# Shaping an antibody interface against Teth39_0326

The target, UPF0291 protein Teth39_0326 from Thermoanaerobacter pseudethanolicus: MITREMIDRINFLYHKSQTEGLTEEEKEEQKRLRQEYVKEIKERVRRELESIKYANNSCEHCGHDHHHHHHHHRH

The starting antibody Fv: VH: EVTLKESGPALVKPTQTLTLTCTFSGFSLTTDDTEVGWIRQPPGKALEWLANIDYDDKKSYNPSLKNRLTISKDTSKNQVVLTMTNMDPVDTATYYCARLLDLIILVWGQGTMVTVSS VL: DIQMTQSPSSLSASVGDRVTITCLASEDVQDRLAWYQQKPGKAPKLLIYAAYLLLSGVPSRFSGSGSGTDYTLTISSLQPEDFATYYCQQGVGGTITFGGGTKVEIK

Computed backbone of the complex, before any changes:
């Protein structure tokens, strides 16, 4: 899961890498966190888009895009 | 559907303070690293980030503008407010509010044009 | 502050061409980089996040690549609806910086 704690640690290691440098343990941690971040952000973005889709589903009043936008329904 | 809509004056005089309100729906600024932010774009020019506020009231500002910017929220009204002081003609731009996730801009509002002119 | 240099600033291309846009960061942005498309008179929209992850619904002709400071957006076979301005954006370390944009025009 993407958490405040995970993001804070990723940002901390980023800033330290740009100033003091990282220990070998911290480099390994950074590698693991970057891999985990990609997995979790992809899943979180997918869930956010599914939530948006379901919220936009009500359709008959949607009218569509006669306003010139473009969205649509349904699941 | 997630939507965000910017409101505020279309015309501001130099030195005045601009106040813009973002009213959003389809999500709540109460959970899960959700953020709302502001970006502007002068006519024909590049995008420039202004400020963000998250569900936990953490605020981030563009360092070059932070002395002029204040961002706040009212989660009960689904609103975020940006205040920018001492407006100048170079601040003429379209102002967007947006929904962010870890600084990724997922959804943009339609934008509102603000002209700064005597 | 991290500066983003985008090139070219504009290009002309024909339908079916392969288009490549480059974004250079002044510091390692660790793949926390996004690409946006903006058509005239419209708000931008997200295409790619985390350097190479395509947003659901974005055509597969779009791809992102690169690492560290050097990132690339590629459109493998340009379509009429792809004539737009493209922006890269870093989101590392708590701040946002955009590239200057690349306008893709019809030849």
């Amino acid at each position: 899961m993407i958490t405040r704690e995970m993001i804070d640690r990723i940002n901390f290691l980023y800033h330290k890498s740009q100033t003091e440098g990282l220990t070998e343990e911290e480099k390994e941690e950074q590698k693991r966190l970057r891999q985990e971040y990609v997995k979790e952000i992809k899943e979180r973005v997918r869930r956010e888009l599914e939530s948006i889709k379901y919220a936009n589903n009500s359709c008959e009043h949607c009218g569509h895009d006669h306003h010139h936008h473009h969205h649509h329904h349904r699941h | 559907e997630v939507t965000l809509k910017e409101s505020g004056p279309a015309l501001v005089k130099p030195t005045q303070t601009l106040t813009l309100t973002c009213t959003f729906s389809g999500f709540s600024l109460t959970t899960d690293d959700t953020e709302v932010g502001w970006i502007r774009q002068p006519p024909g020019k590049a995008l420039e980030w202004l400020a963000n506020i998250d569900y936990d009231d953490k605020k981030s500002y563009n360092p070059s503008l932070k002395n002029r910017l204040t961002i706040s929220k009212d989660t009960s009204k689904n609103q975020v407010v940006l205040t920018m002081t001492n407006m100048d003609p170079v601040d003429t731009a379209t102002y967007y509010c947006a929904r962010l996730l870890d600084l990724i801009i997922l959804v943009w509002g339609q934008g509102t044009m603000v002209t700064v002119s005597s | 502050d991290i500066q983003m240099t985008q090139s070219p600033s504009s290009l002309s291309a024909s339908v079916g061409d392969r288009v490549t846009i480059t974004c250079l960061a002044s510091e390692d942005v660790q793949d926390r980089l996004a690409w946006y498309q903006q058509k005239p008179g419209k708000a931008p929209k997200l295409l790619i996040y985390a350097a190479y992850l395509l947003l659901s619904g974005v055509p597969s002709r779009f791809s992102g690549s690169g690492s560290g400071t050097d990132y690339t957006l590629t459109i493998s076979s340009l379509q009429p609806e792809d004539f737009a301005t493209y922006y890269c954006q870093q989101g590392v370390g708590g701040t946002i910086t955009f590239g200057g944009g690349t306008k893709v025009e019809i030849k």

The site is mostly helical. Target Ile41, Val45 and Leu49 form a hydrophobic stripe bordered by Lys42, Arg44 and Glu48. The heavy chain also meets target Arg4, while the light chain reaches target Asn11, Tyr14 and Arg34.

Numbering is sequential along each chain. All structures are predictions, and the binding outcomes are computed from their interfaces, not measured. Each trial is compared with the parent sequence, the best design up to that point.

## The light chain beside the hydrophobic stripe

Trial 1 makes light-chain L55F, replacing a leucine that rests against target Leu49. According to the model, this likely diminishes binding slightly, and the leucine stays. Phenylalanine reaches target Val45 as well, but contacts with target Ile41 and Ile52 are lost elsewhere, so the larger ring may shift the fit.

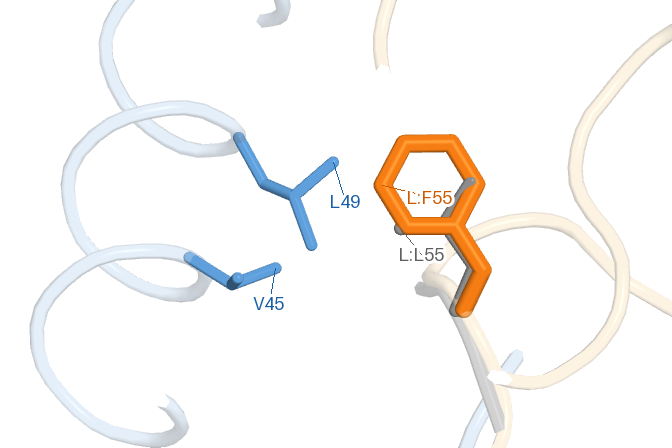
Light-chain L55F near target Val45 and Leu49, with the old binder laid onto the new pose, the old side chain gray, the new one orange and target residues blue. In every panel, a dashed line is a polar contact in that particular model; the text follows the consensus of the predictions, so the two can differ.

Trial 2 combines light-chain Y52D, L53N and V92I. The tyrosine grazes target Val38, the leucine meets target Lys42, and the valine lies against target Tyr14. The predicted association seems to deteriorate, and the changes are dropped. Asparagine and isoleucine keep their predecessors' partners, but two other light-chain contacts with target Tyr14 disappear. That loss, or the added polarity beside the stripe, could be responsible.

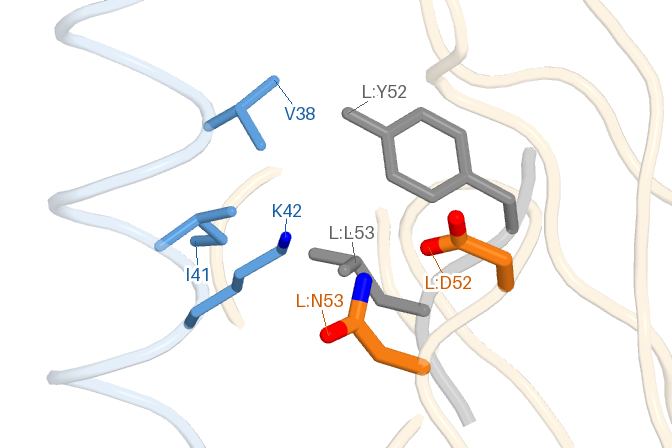
Light-chain L53N and Y52D with target Val38, Ile41 and Lys42.

Trial 3 makes heavy-chain T34V with light-chain D31S and L53Y. Only the leucine has a steady partner, target Lys42. Computed binding moves in neither direction, so the parent sequence stands. Serine hydrogen-bonds to target Arg34 and tyrosine spans target Val38 and Lys42, but a lost salt bridge to target Arg4 may offset these gains.

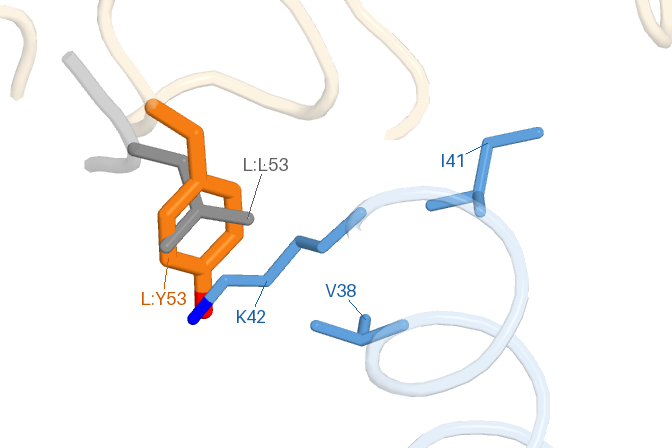
Light-chain L53Y with target Val38, Ile41 and Lys42.

## The heavy-chain loops around target Arg4 and Arg44

Trial 4 introduces heavy-chain D33G and Y55W. The aspartate has no steady contact, and the tyrosine only brushes target Arg4. What follows is a slight predicted enhancement of binding, and both changes enter the parent sequence. Tryptophan lies against target Arg4, while glycine just reaches target Arg44. The broader ring or the removal of a charge could help; the trial cannot separate them.

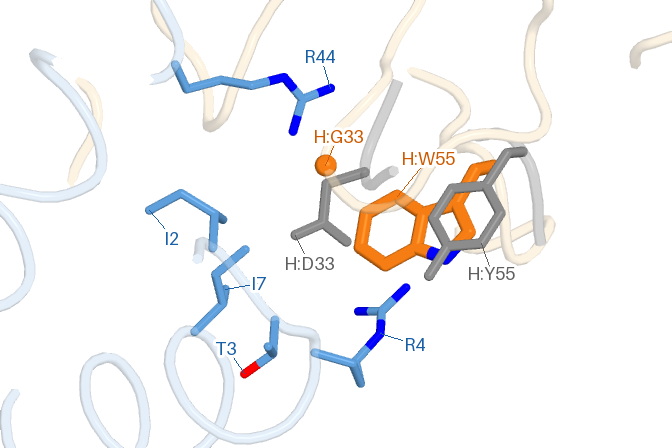
Heavy-chain D33G and Y55W with target Ile2, Thr3, Arg4, Ile7 and Arg44.

Trial 5 makes heavy-chain L103H, at a CDR-H3 position with no steady partner. This probably makes little difference to modelled binding, and it is not kept. Histidine also stays clear of the target, which may explain the tolerance.

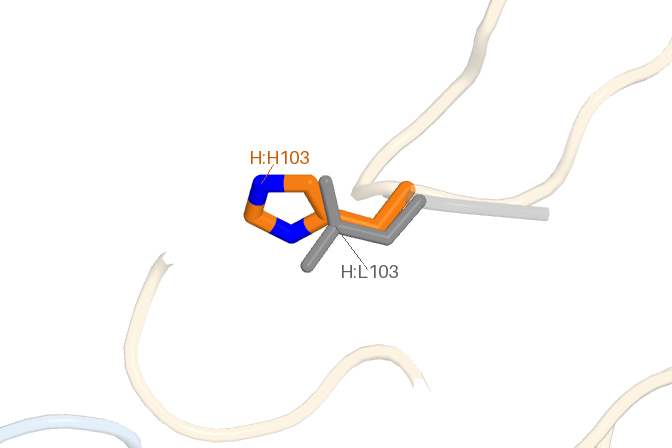
Heavy-chain L103H, with no target residue near enough to draw.

Trial 6 pairs heavy-chain R99H with light-chain V92M. The arginine forms a salt bridge with target Glu48, though close to the like charge of target Arg44; the valine touches target Tyr14. The binder is predicted to hold slightly less firmly, and neither change is kept. Methionine still meets target Tyr14, and histidine hydrogen-bonds to target Glu48. Losing the salt bridge may cost more than relieving the repulsion saves.

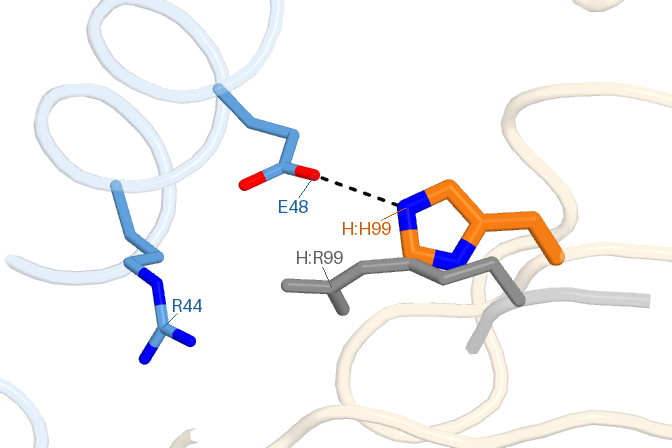
Heavy-chain R99H with target Arg44 and Glu48.

Trial 7 makes heavy-chain G33L and W55Y with light-chain V92I. The glycine skims target Arg44, the tryptophan covers target Arg4, and the valine meets target Tyr14. According to the model, these changes likely enhance binding, and all three are carried forward. Leucine nestles against target Ile2, Thr3, Arg4 and Ile7, plausibly burying nonpolar surface that glycine cannot reach. Tyrosine hydrogen-bonds to target Arg4. Isoleucine stays on target Tyr14, although light-chain Arg32 loses its hydrogen bond to target Asn11.

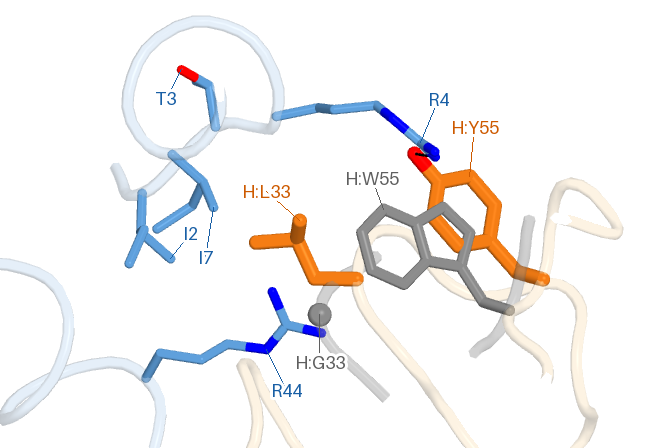
Heavy-chain G33L and W55Y with target Ile2, Thr3, Arg4, Ile7 and Arg44.

Trial 8 combines heavy-chain D32S and Y55W with light-chain Y52D. The old residues make, respectively, a backbone hydrogen bond to target Arg44, a hydrogen bond to target Arg4 and a glancing contact with target Val38. The modelled association seems to deteriorate, so the parent sequence remains. Serine preserves the backbone bond, tryptophan offers only packing, and the new aspartate finds no steady partner. Heavy-chain Leu33 loses target Thr3 and Arg4, suggesting a poorer fit at the target's N-terminus.

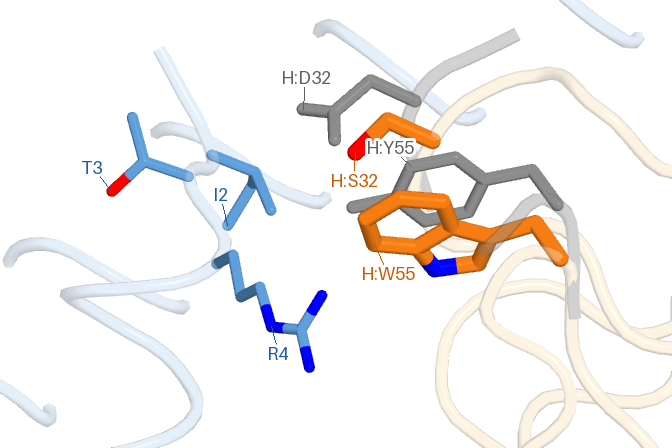
Heavy-chain D32S and Y55W with target Ile2, Thr3 and Arg4.

Trial 9 makes heavy-chain K58R and L106M. The lysine sits near the like charge of target Arg4, and the leucine contacts target Val45 and Glu48. Predicted binding stays about level, and the changes are set aside. Arginine adds packing against target Arg4 and a salt bridge to target Asp8. However, methionine loses target Glu48 and heavy-chain Asp54 loses its bridge to target Arg4, so the effects may cancel.

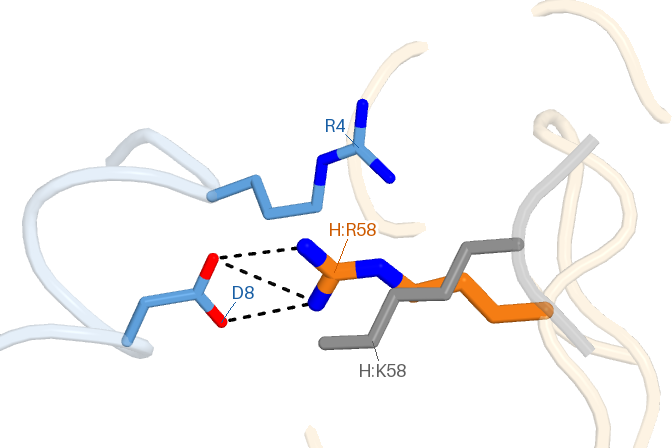
Heavy-chain K58R with target Arg4 and Asp8.

## The light chain around target Tyr14

Trial 10 changes the binder by light-chain I92V alone, where isoleucine leans on target Tyr14. What follows is a predicted enhancement of binding, giving a new parent sequence. Valine keeps that contact, and light-chain Arg32 regains its hydrogen bond to target Asn11, while light-chain Glu27 loses one to target Tyr14. The smaller side chain may let neighbouring residues settle more favorably.

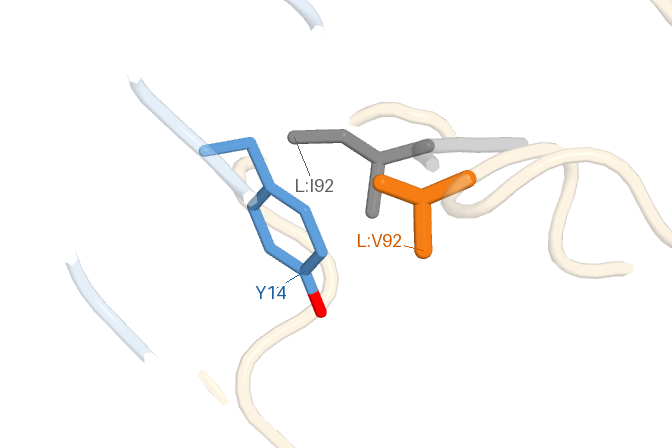
Light-chain I92V with target Tyr14.

Trial 11 makes light-chain Q30N, shortening a glutamine that touches target Tyr14 and Arg34. In the prediction this probably impairs binding, so glutamine stays. Asparagine retains only the contact with target Tyr14. It has the same amide but one less methylene, apparently too little reach to span both partners.

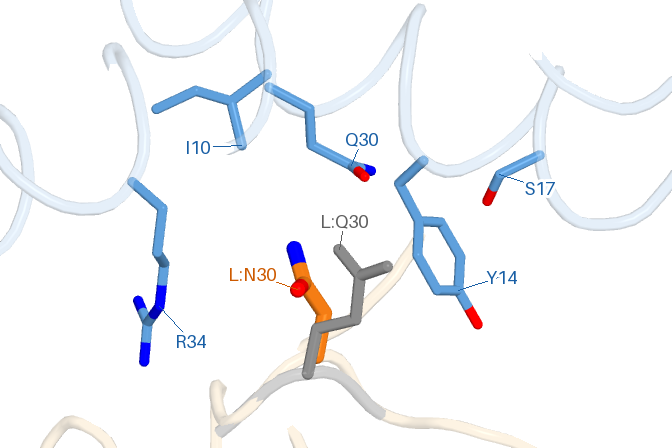
Light-chain Q30N with target Ile10, Tyr14, Ser17, Gln30 and Arg34.

## The target's N-terminal patch and the stripe's edges

Trial 12 combines heavy-chain L33A, Y55W and V107L. The leucine covers target Ile2, Thr3, Arg4 and Ile7, the tyrosine packs against and hydrogen-bonds to target Arg4, and the valine grazes target Ile52. The binder is expected to hold less firmly, and the changes are dropped. Alanine reaches only target Ile2. Tryptophan meets target Arg4 and Ile7 without the hydrogen bond, and the new leucine rests on target Ile52, apparently too little to compensate.

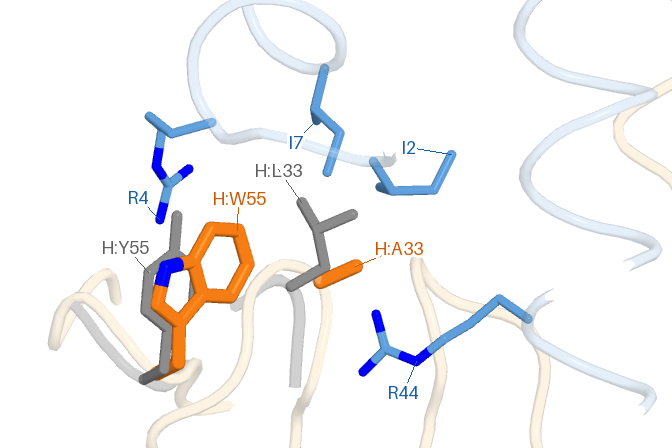
Heavy-chain L33A and Y55W with target Ile2, Arg4, Ile7 and Arg44, the old binder laid onto the new pose.

Trial 13 pairs heavy-chain Y55W and L106M, replacing the tyrosine bonded to target Arg4 and the leucine against target Val45 and Glu48. The pair probably impairs modelled binding and is not kept. Tryptophan again packs without the hydrogen bond, and methionine touches only target Val45. Salt bridges to target Arg4 and Arg34 also vanish, which may contribute.

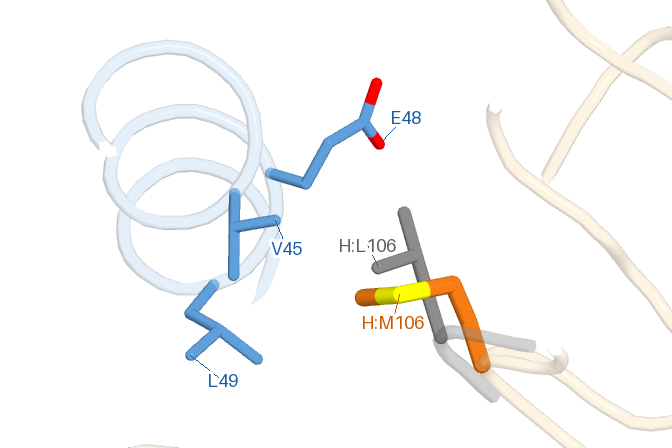
Heavy-chain L106M with target Val45, Glu48 and Leu49.

Trial 14 joins heavy-chain Y55W to light-chain V92I, at residues contacting target Arg4 and Tyr14 respectively. The computed association seems to deteriorate, leaving the parent sequence in place. Both new residues touch the same partners, but the tyrosine's hydrogen bond is gone and heavy-chain Leu33 loses target Thr3 and Ile7. Trial 10 shows that the isoleucine alone is unfavorable, so tryptophan's share is uncertain.

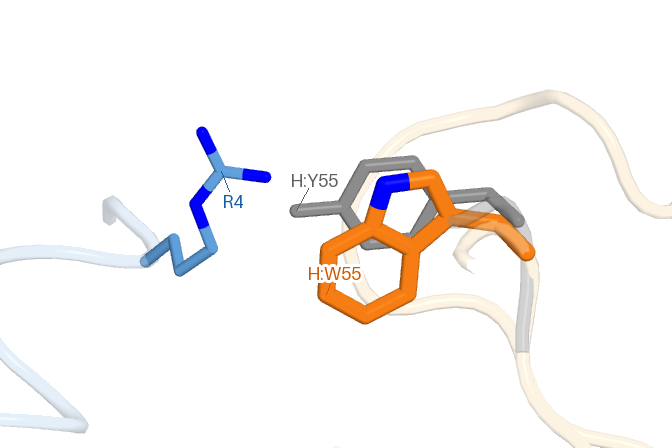
Heavy-chain Y55W with target Arg4.

Trial 15 makes heavy-chain L33Y with light-chain L53D and V92Y. The old residues contact the target's N-terminal patch, Lys42 and Tyr14 respectively. Predicted binding moves sharply downward, and the changes are discarded. The model cannot place this binder reliably, so no contacts explain the result. Two bulky rings and a new charge may be more than these packing sites tolerate.

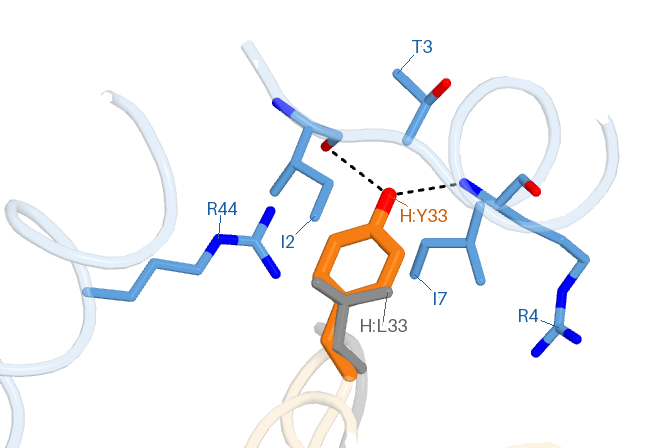
Heavy-chain L33Y with target Ile2, Thr3, Arg4, Ile7 and Arg44.

## The whole interface

The best design overall comes from trial 10: VH: EVTLKESGPALVKPTQTLTLTCTFSGFSLTTDLTEVGWIRQPPGKALEWLANIDYDDKKSYNPSLKNRLTISKDTSKNQVVLTMTNMDPVDTATYYCARLLDLIILVWGQGTMVTVSS VL: DIQMTQSPSSLSASVGDRVTITCLASEDVQDRLAWYQQKPGKAPKLLIYAAYLLLSGVPSRFSGSGSGTDYTLTISSLQPEDFATYYCQQGVGGTITFGGGTKVEIK

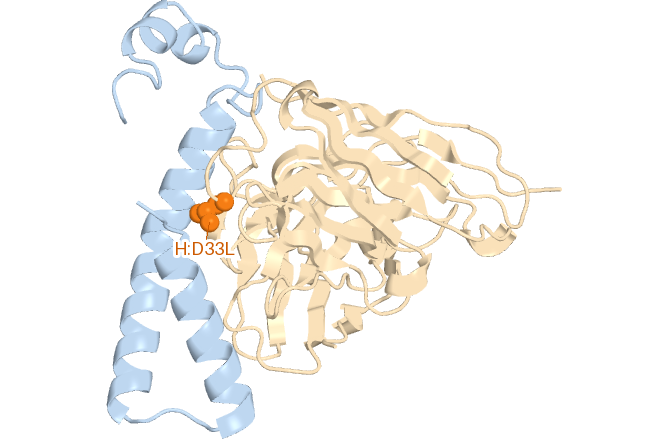
The final complex, with the target pale blue, the binder pale orange and the side chain that differs from the start, heavy-chain D33L, as orange spheres.

Heavy-chain Tyr55 and light-chain Val92 are back to their starting identities, leaving heavy-chain D33L as the only net change. That one substitution gives far better predicted binding than the start, and the final interface is modelled with confidence.

The predictions favor a medium-sized aliphatic side chain at heavy-chain position 33, covering target Ile2 and Ile7. The stripe is met by nonpolar surfaces from heavy-chain Leu101, Ile104 and Leu106 and light-chain Tyr49 and Leu55, with light-chain Leu53 alongside. Polar partners border this packing: heavy-chain Tyr55 and Asp56 for target Arg4, heavy-chain Arg99 for target Glu48, and heavy-chain Asp102 for target Tyr37. At target Tyr14, the predictions prefer compact light-chain Val92 and the full reach of light-chain Gln30.

In the light chain, they argue against enlarging Val92, shortening Gln30 and, more mildly, putting phenylalanine at position 55. Judging only from combined changes, they also discourage asparagine or aspartate at light-chain position 53, aspartate at light-chain position 52, alanine or tyrosine in place of heavy-chain Leu33, and tryptophan at heavy-chain position 55 once that leucine is present.